Biochemist: A binder must displace water from polar backbone and charged side chains while also covering oily groups. How does a 71-residue minibinder manage that on Proteus mirabilis hemagglutinin?

The target is: MNNKEAQADTIINEITGDQISFLNGNIHVIGKMAHVIIANPNGIECYQCSASDVTGFTLISGYTKNQGSDFFLSNRNYVYINDVRIFSRVAKNINIISNEVYLEGGIYGNVNDLNITSGLVTYNPQLENKVNSYGRISFFDGFDAYLNKINIKHGYGEIYFDKEAYRIIERKLNINSLFGK

The starting binder is: MRFLIFDEDGNLVNTIIFDGKLSPTSKVLLLKPLKEGYKVVIEVEEEDYEAIKKFLKEEGISDEDVELTIV

Modelled complex:
């Protein structure tokens, strides 16, 4: 798809191999700003990664479906963050969709909300069924977030806060759903 | 401190773990499941027991809905 309509709104980088995505550089959208989605069912690690000129930045430990209008998660794979930065004049959201989410280091730049979806329904394409899976969100010491809100949708599993991480972020936490409700 | 959250069938459906005192956020994390009919076991260190017990009393939370345990 090589026309400007395909570039306008969403860019999807979907990994079909068996390697994790290790992001340690800048993802710069050229031309019209777009929502960038990185989807890798093997896992994603952002180590001092950044995104420029995005309308949003989404990391999915799982699969996309319907050309990125839908998604489903893989069991036991994760998204790990140690420093992430958004370069934008207007604050943009970071979205993490993964059964396991590990947060360390800082969230920097012009970030509005961090949205985490974890521990919810996993779709197994081989069985064509949705399967509940265990979800884990861990905020480790060293995590800090310069942003408006951390919004959590969490189902079955565990939410863990290291002491200093909790103290720093507690006023920004918003638990939007728990137990899938 | 830990909140162990059980459904009506006695299944553990969530665990919330943090090292610290009750805060506005951790109080919401306790009250939301209780309002939705879940049961909660609070595992707390001895030094925090009386503060948590006082909070539960002030919120009018029944001993049938929350068990407070020293760990």
């Amino acid at each position: 798809m090589n026309n400007k309509e395909a570039q306008a709104d969403t860019i999807i980088n979907e990994i079909t191999g068996d390697q994790i995505s290790f992001l340690n550089g800048n993802i710069h959208v050229i031309g019209k700003m777009a929502h960038v989605i990185i989807a890798n069912p093997n896992g994603i690690e952002c180590y001092q990664c950044s995104a420029s000129d995005v309308t949003g930045f989404t990391l999915i430990s799982g699969y996309t479906k319907n050309q990125g209008s839908d998604f489903f998660l893989s069991n036991r794979n994760y998204v790990y963050i140690n420093d992430v930065r958004i370069f934008s004049r207007v604050a943009k959201n970071i979205n993490i969709i993964s059964n396991e989410v590990y947060l360390e280091g800082g969230i920097y730049g012009n970030v509005n909300d961090l949205n985490i979806t974890s521990g919810l329904v996993t779709y197994n394409p081989q069985l064509e069924n949705k399967v509940n899976s265990y979800g884990r969100i861990s905020f480790f010491d060293g995590f800090d977030a310069y942003l408006n809100k951390i919004n959590i949708k969490h189902g079955y599993g565990e939410i863990y806060f290291d002491k200093e991480a909790y103290r720093i972020i507690e006023r920004k936490l918003n638990i939007n759903s728990l137990f899938g409700k | 401190m830990r909140f162990l959250i059980f459904d009506e069938d006695g299944n553990l459906v969530n665990t919330i773990i943090f090292d610290g005192k009750l805060s506005p956020t951790s109080k919401v994390l306790l009250l939301k499941p209780l309002k939705e009919g879940y049961k909660v076991v609070i595992e707390v260190e001895e030094e925090d027991y009386e503060a948590i017990k006082k909070f539960l009393k002030e919120e009018g939370i029944s001993d049938e809905d929350v068990e407070l345990t020293i760990v």

Structural biologist: Every structure and shift in binding here is computed, not measured. Each mutant is built from and compared with the baseline, the best design so far. Changes are always in the binder, and residues numbered above 71 are always the target's.

Biochemist: What do N14S, T25V, L29D and Y38F do to target engagement?

Structural biologist: Engagement is predicted to stay about the same, so the baseline stands. Hydrogen bonds to target G155, E170 and K181 disappear, as does packing against L173 and I175. The binder shifts, bringing its I16 against F161 and its D19 against Y160, which may compensate.

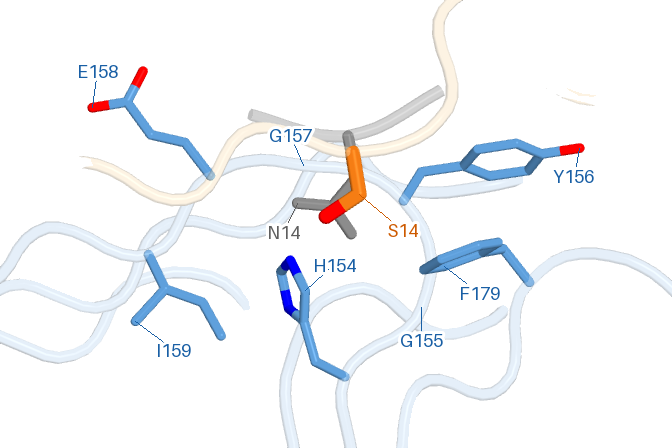
N14S beside target H154 to I159 and F179, with the old side chain gray, the new one orange and target residues blue. In every panel, a dashed line is a polar contact in that particular model; the text goes by what most predictions agree on, which may be fewer bonds.

Biochemist: True or false: the T15R, D19E mutant and the baseline bind about equally?

Structural biologist: True, as modelled, so neither change is kept. Arginine adds a salt bridge to target E158, and glutamate touches K163 as aspartate does, but binder S23 loses its hydrogen bond to Y166.

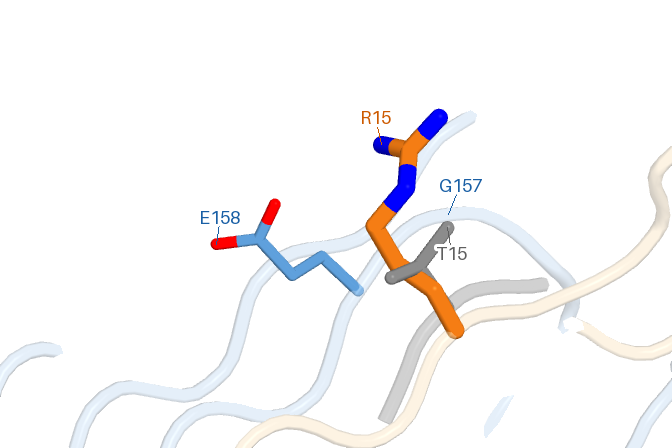
T15R with target G157 and E158.

Biochemist: Consider V13L, T15N, L29I and Y38I. Do they raise, lower or preserve binding?

Structural biologist: They lower predicted binding. In the baseline, these positions pair with the target backbone at G157 and I159 and cover I175 and F179. The mutant cannot be placed reliably, so its contacts identify no culprit.

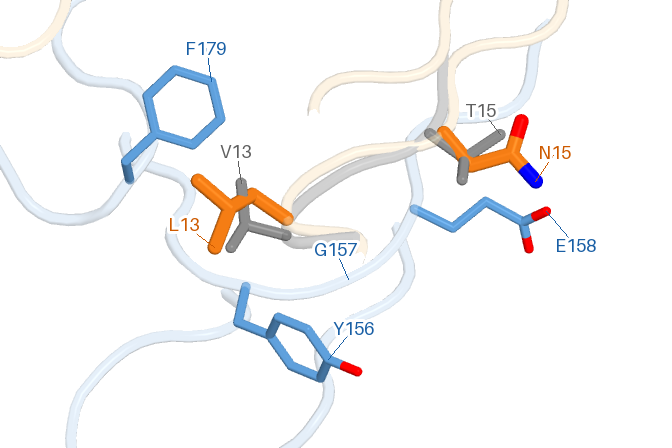
V13L and T15N, overlaid on the baseline pose, near target Y156, G157, E158 and F179.

Biochemist: What should I expect from T15R, D19E, T25L and P33V?

Structural biologist: Much stronger predicted engagement, making this the baseline. On the binder's helix, T25 touches only target E170 and L173, whereas leucine nestles among F161, Y166, I169 and E170. Binder V33 keeps proline's contact with F179, R15 forms a salt bridge with E158, and E19 extends backbone pairing to F161. Since T15R and D19E are neutral as a pair, the helix changes probably matter, plausibly through burying leucine, though neither is tested alone.

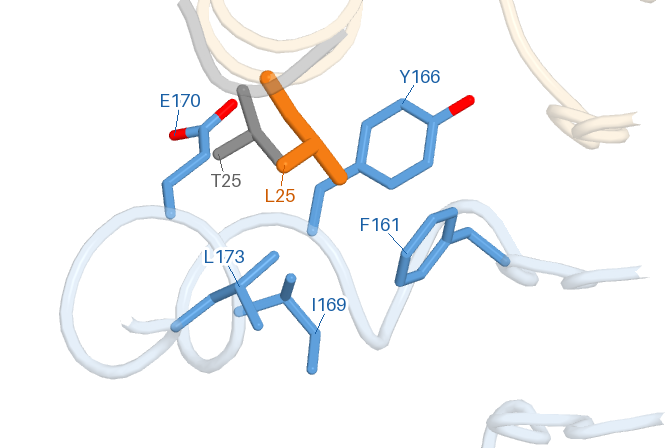
T25L, with the old binder overlaid on the new pose, among target F161, Y166, I169, E170 and L173.

Biochemist: Is it true that V13L, R15T, L25V and K32E leave binding about equal?

Structural biologist: No, modelled binding is far worse. Binder L13 gains contact with F179, but threonine loses the E158 salt bridge, the shorter valine only grazes the target, and position 32 lets go of I175.

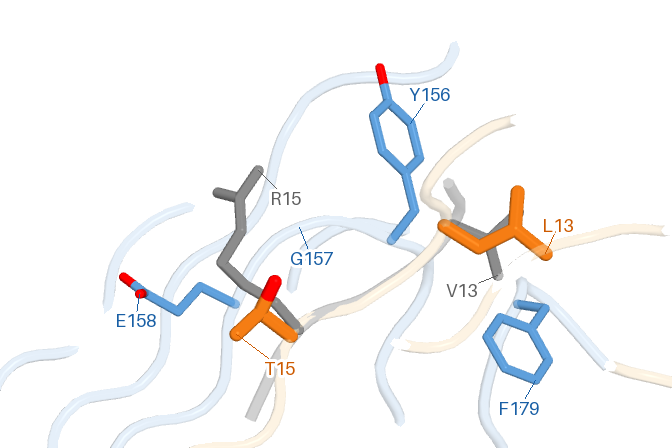
R15T and V13L near target Y156, G157, E158 and F179.

Biochemist: Do F3Y and T69V raise, lower or preserve binding?

Structural biologist: They raise predicted binding, and both are carried forward. Neither strand position touches the target consistently, before or after, so the contacts don't explain the gain.

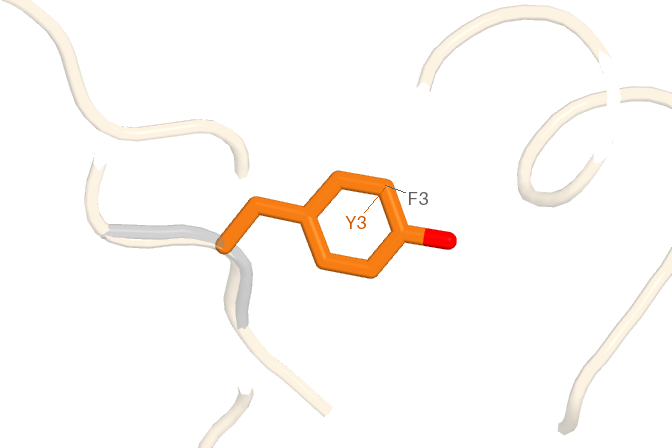
F3Y, with no target residue near enough to draw.

Biochemist: How does engagement respond to I5L, V13F, I17F and G20I?

Structural biologist: It is expected to weaken greatly. The changed residues keep their contacts, with F13 adding target F179 and I20 adding packing against K163 and Y166. However, binder E36 and Y38 leave F179, and N14 loses its hydrogen bond to G157. The added bulk may displace neighbours.

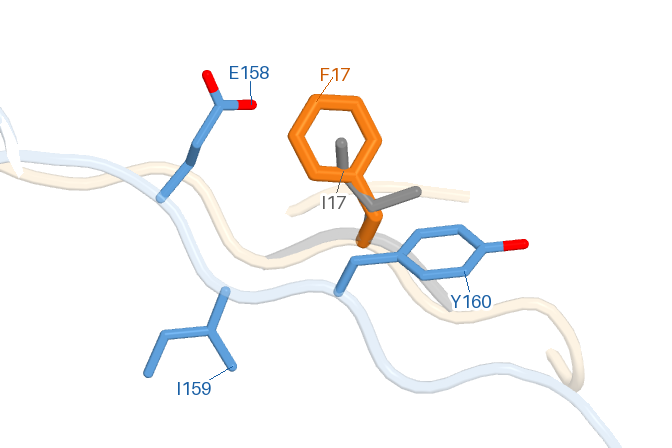
I17F with target E158, I159 and Y160.

Biochemist: Suppose I claim that the N14F, R15K, S23Q, L25V mutant matches the baseline.

Structural biologist: False: computed binding is far worse, with no dependable placement. Phenylalanine cannot make the side-chain hydrogen bonds that binder N14 offers target H154, G155 and G157, and valine has less reach than L25, but blaming either is inference.

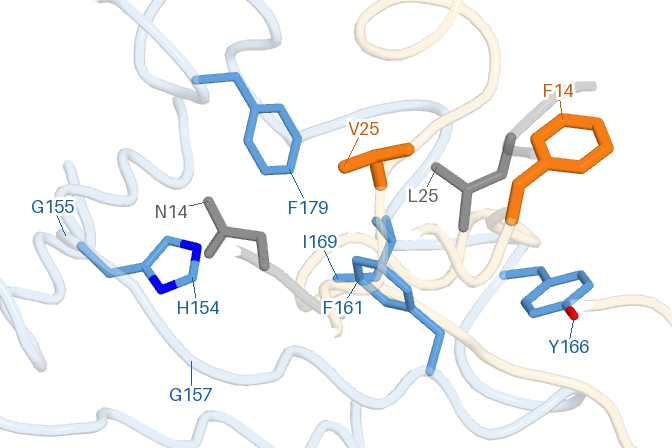
N14F and L25V, overlaid on the baseline pose, near target H154, G155, G157, F161, Y166, I169 and F179.

Biochemist: Take E19M with G37E. Does binding rise, fall or hold?

Structural biologist: It falls sharply in the prediction. Binder E19 lies against Y160 and D162 and pairs with F161; the mutant docks differently, with M19 beside target T10 and G68. Position 37 loses its faint contact with K181. Either change could be responsible.

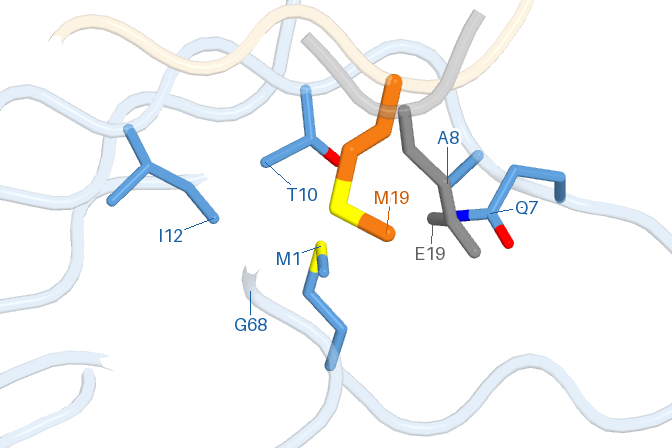
E19M, with the old binder overlaid on the new pose, near target M1, Q7, A8, T10, I12 and G68.

Biochemist: What is the consequence of I17Y and Y38V?

Structural biologist: Much weaker predicted engagement. Binder Y17 retains backbone pairing but loses packing against E158, while V38 touches F179 without reaching K181. Binder N14 and I16 also leave F179, suggesting poorer coverage of that ring even though V13 now meets it.

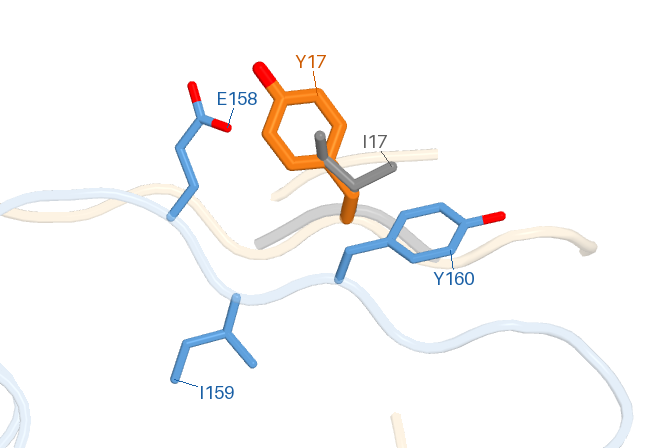
I17Y with target E158, I159 and Y160.

Biochemist: True or false: V13Y binds about as well as the baseline?

Structural biologist: False; it is predicted to bind better and becomes the baseline. Valine offers only a backbone hydrogen bond to target G157. Tyrosine keeps that and reaches F179, while binder N14 gains contacts with G157 and E158. Packing between the two aromatic rings plausibly helps.

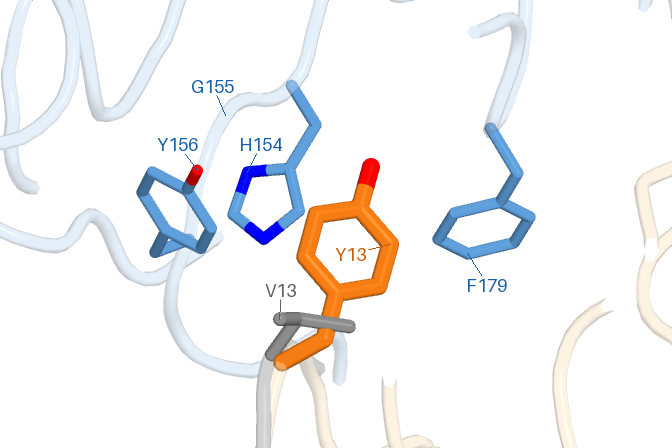
V13Y near target H154, G155, Y156 and F179.

Biochemist: Consider Y38K. Is binding raised, lowered or preserved?

Structural biologist: Greatly lowered, by prediction. The loop tyrosine rests against target F179 and K181, whereas lysine finds no lasting partner, and binder E36 loses both residues too. Losing the ring probably hurts, and positive charge near K181 may compound it.

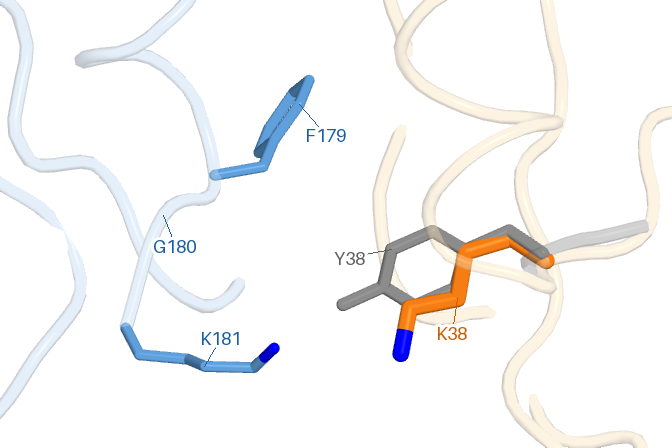
Y38K with target F179, G180 and K181.

Biochemist: What does E36N do to engagement?

Structural biologist: It is expected to weaken it. Glutamate on the binder's helix lies against F179 and hydrogen-bonds through its backbone to K181. Asparagine only touches K181, perhaps being too short to cover F179. Binder Y13 also loses its backbone bond to G157.

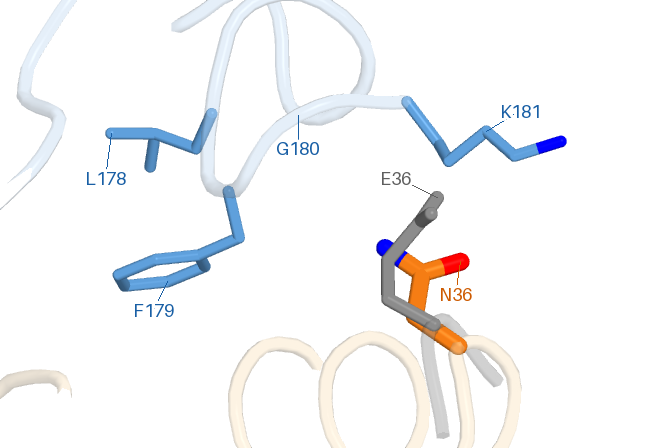
E36N beside target L178 to K181.

Biochemist: Does a mutant with E19D, L25V, K32E and Y38F bind about like the baseline?

Structural biologist: No, its computed binding is far worse. Binder D19 loses a hydrogen bond to K163, V25 loses F161 and I169, and F38 leaves K181 and merely brushes F179. Binder E32 still touches I175. Trimming several side chains together probably loosens the fit.

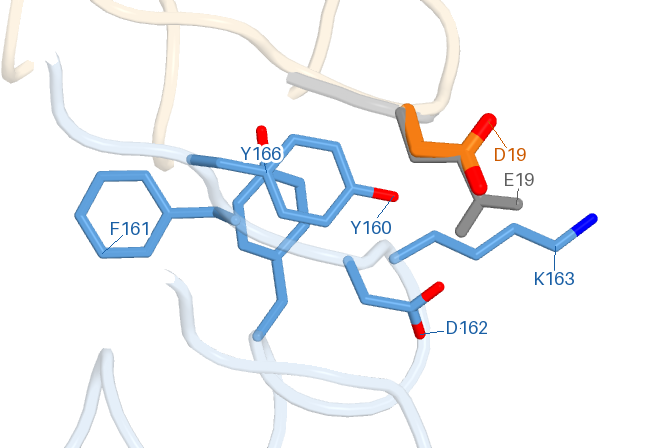
E19D with target Y160 to K163 and Y166.

Biochemist: With I17V, K21Y, P24R and K32F, does binding rise, fall or hold?

Structural biologist: Predicted binding falls steeply. The first three positions keep their partners, and F32 adds N176 and F179 to its I175 contact. Elsewhere, binder Y13 and G20 lose hydrogen bonds to G157 and Y166, and V28 leaves I175. The contacts don't reveal which change is responsible.

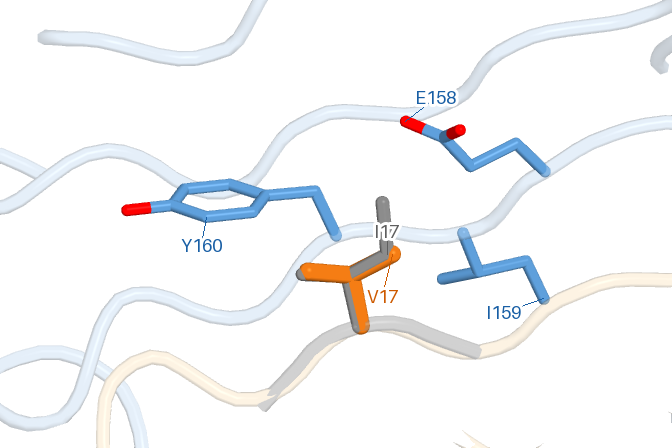
I17V with target E158, I159 and Y160.

Biochemist: What do you predict for R15G?

Structural biologist: Far weaker modelled engagement, with no trustworthy bound arrangement. Binder R15 pairs through its backbone with G157 and I159 and forms a salt bridge with E158. Threonine supports that pairing in the starting design without the bridge, so glycine's flexibility may also undermine the strand.

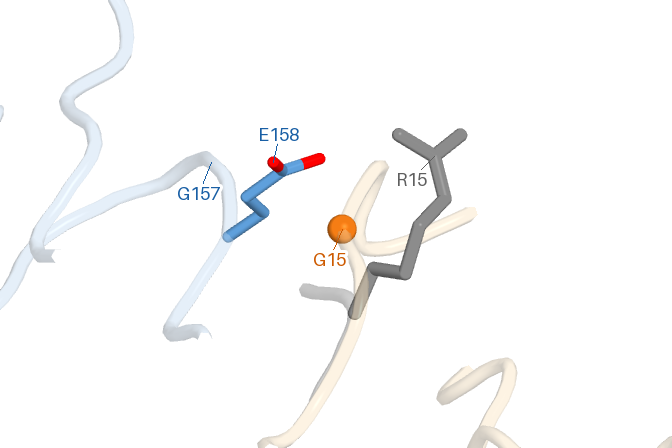
R15G, overlaid on the baseline pose, with target G157 and E158.

Biochemist: Which design is best overall?

Structural biologist: The one carrying F3Y, V13Y, T15R, D19E, T25L, P33V and T69V, predicted to bind far better than the start, with a confidently modelled interface.

Its sequence is: MRYLIFDEDGNLYNRIIFEGKLSPLSKVLLLKVLKEGYKVVIEVEEEDYEAIKKFLKEEGISDEDVELVIV

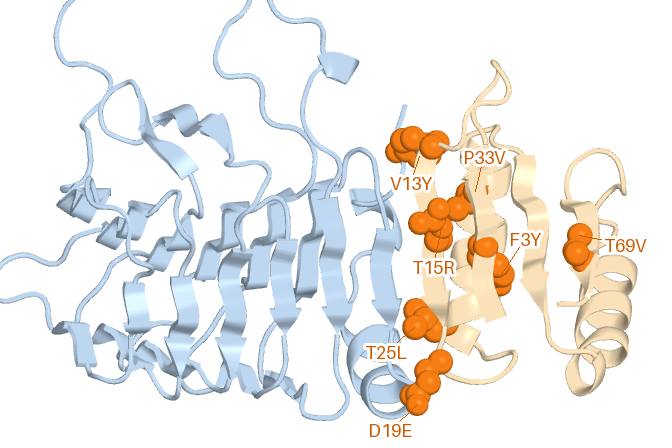
The final complex, with the target pale blue, the binder pale orange and side chains that differ from the start as orange spheres.

Biochemist: So what does this target want from a binder?

Structural biologist: The predictions favor a binder strand paired with target G157, I159 and F161. Along it, they favor tyrosine at 13 against F179, hydrogen-bonding asparagine at 14, strand-compatible arginine at 15 near E158, and branched isoleucine at 17, followed by glutamate at 19. On the helix, they favor leucine at 25, long enough to reach the hydrophobic patch of F161, Y166 and I169, while binder V33, E36 and the loop's Y38 surround F179.

They argue most directly against glycine at 15, asparagine at 36 and lysine at 38. Shortening L25 or replacing I17 or E19 also looks unfavorable, though only in combined changes. An added contact is worth little if the strand pairing or the packing around F179 suffers.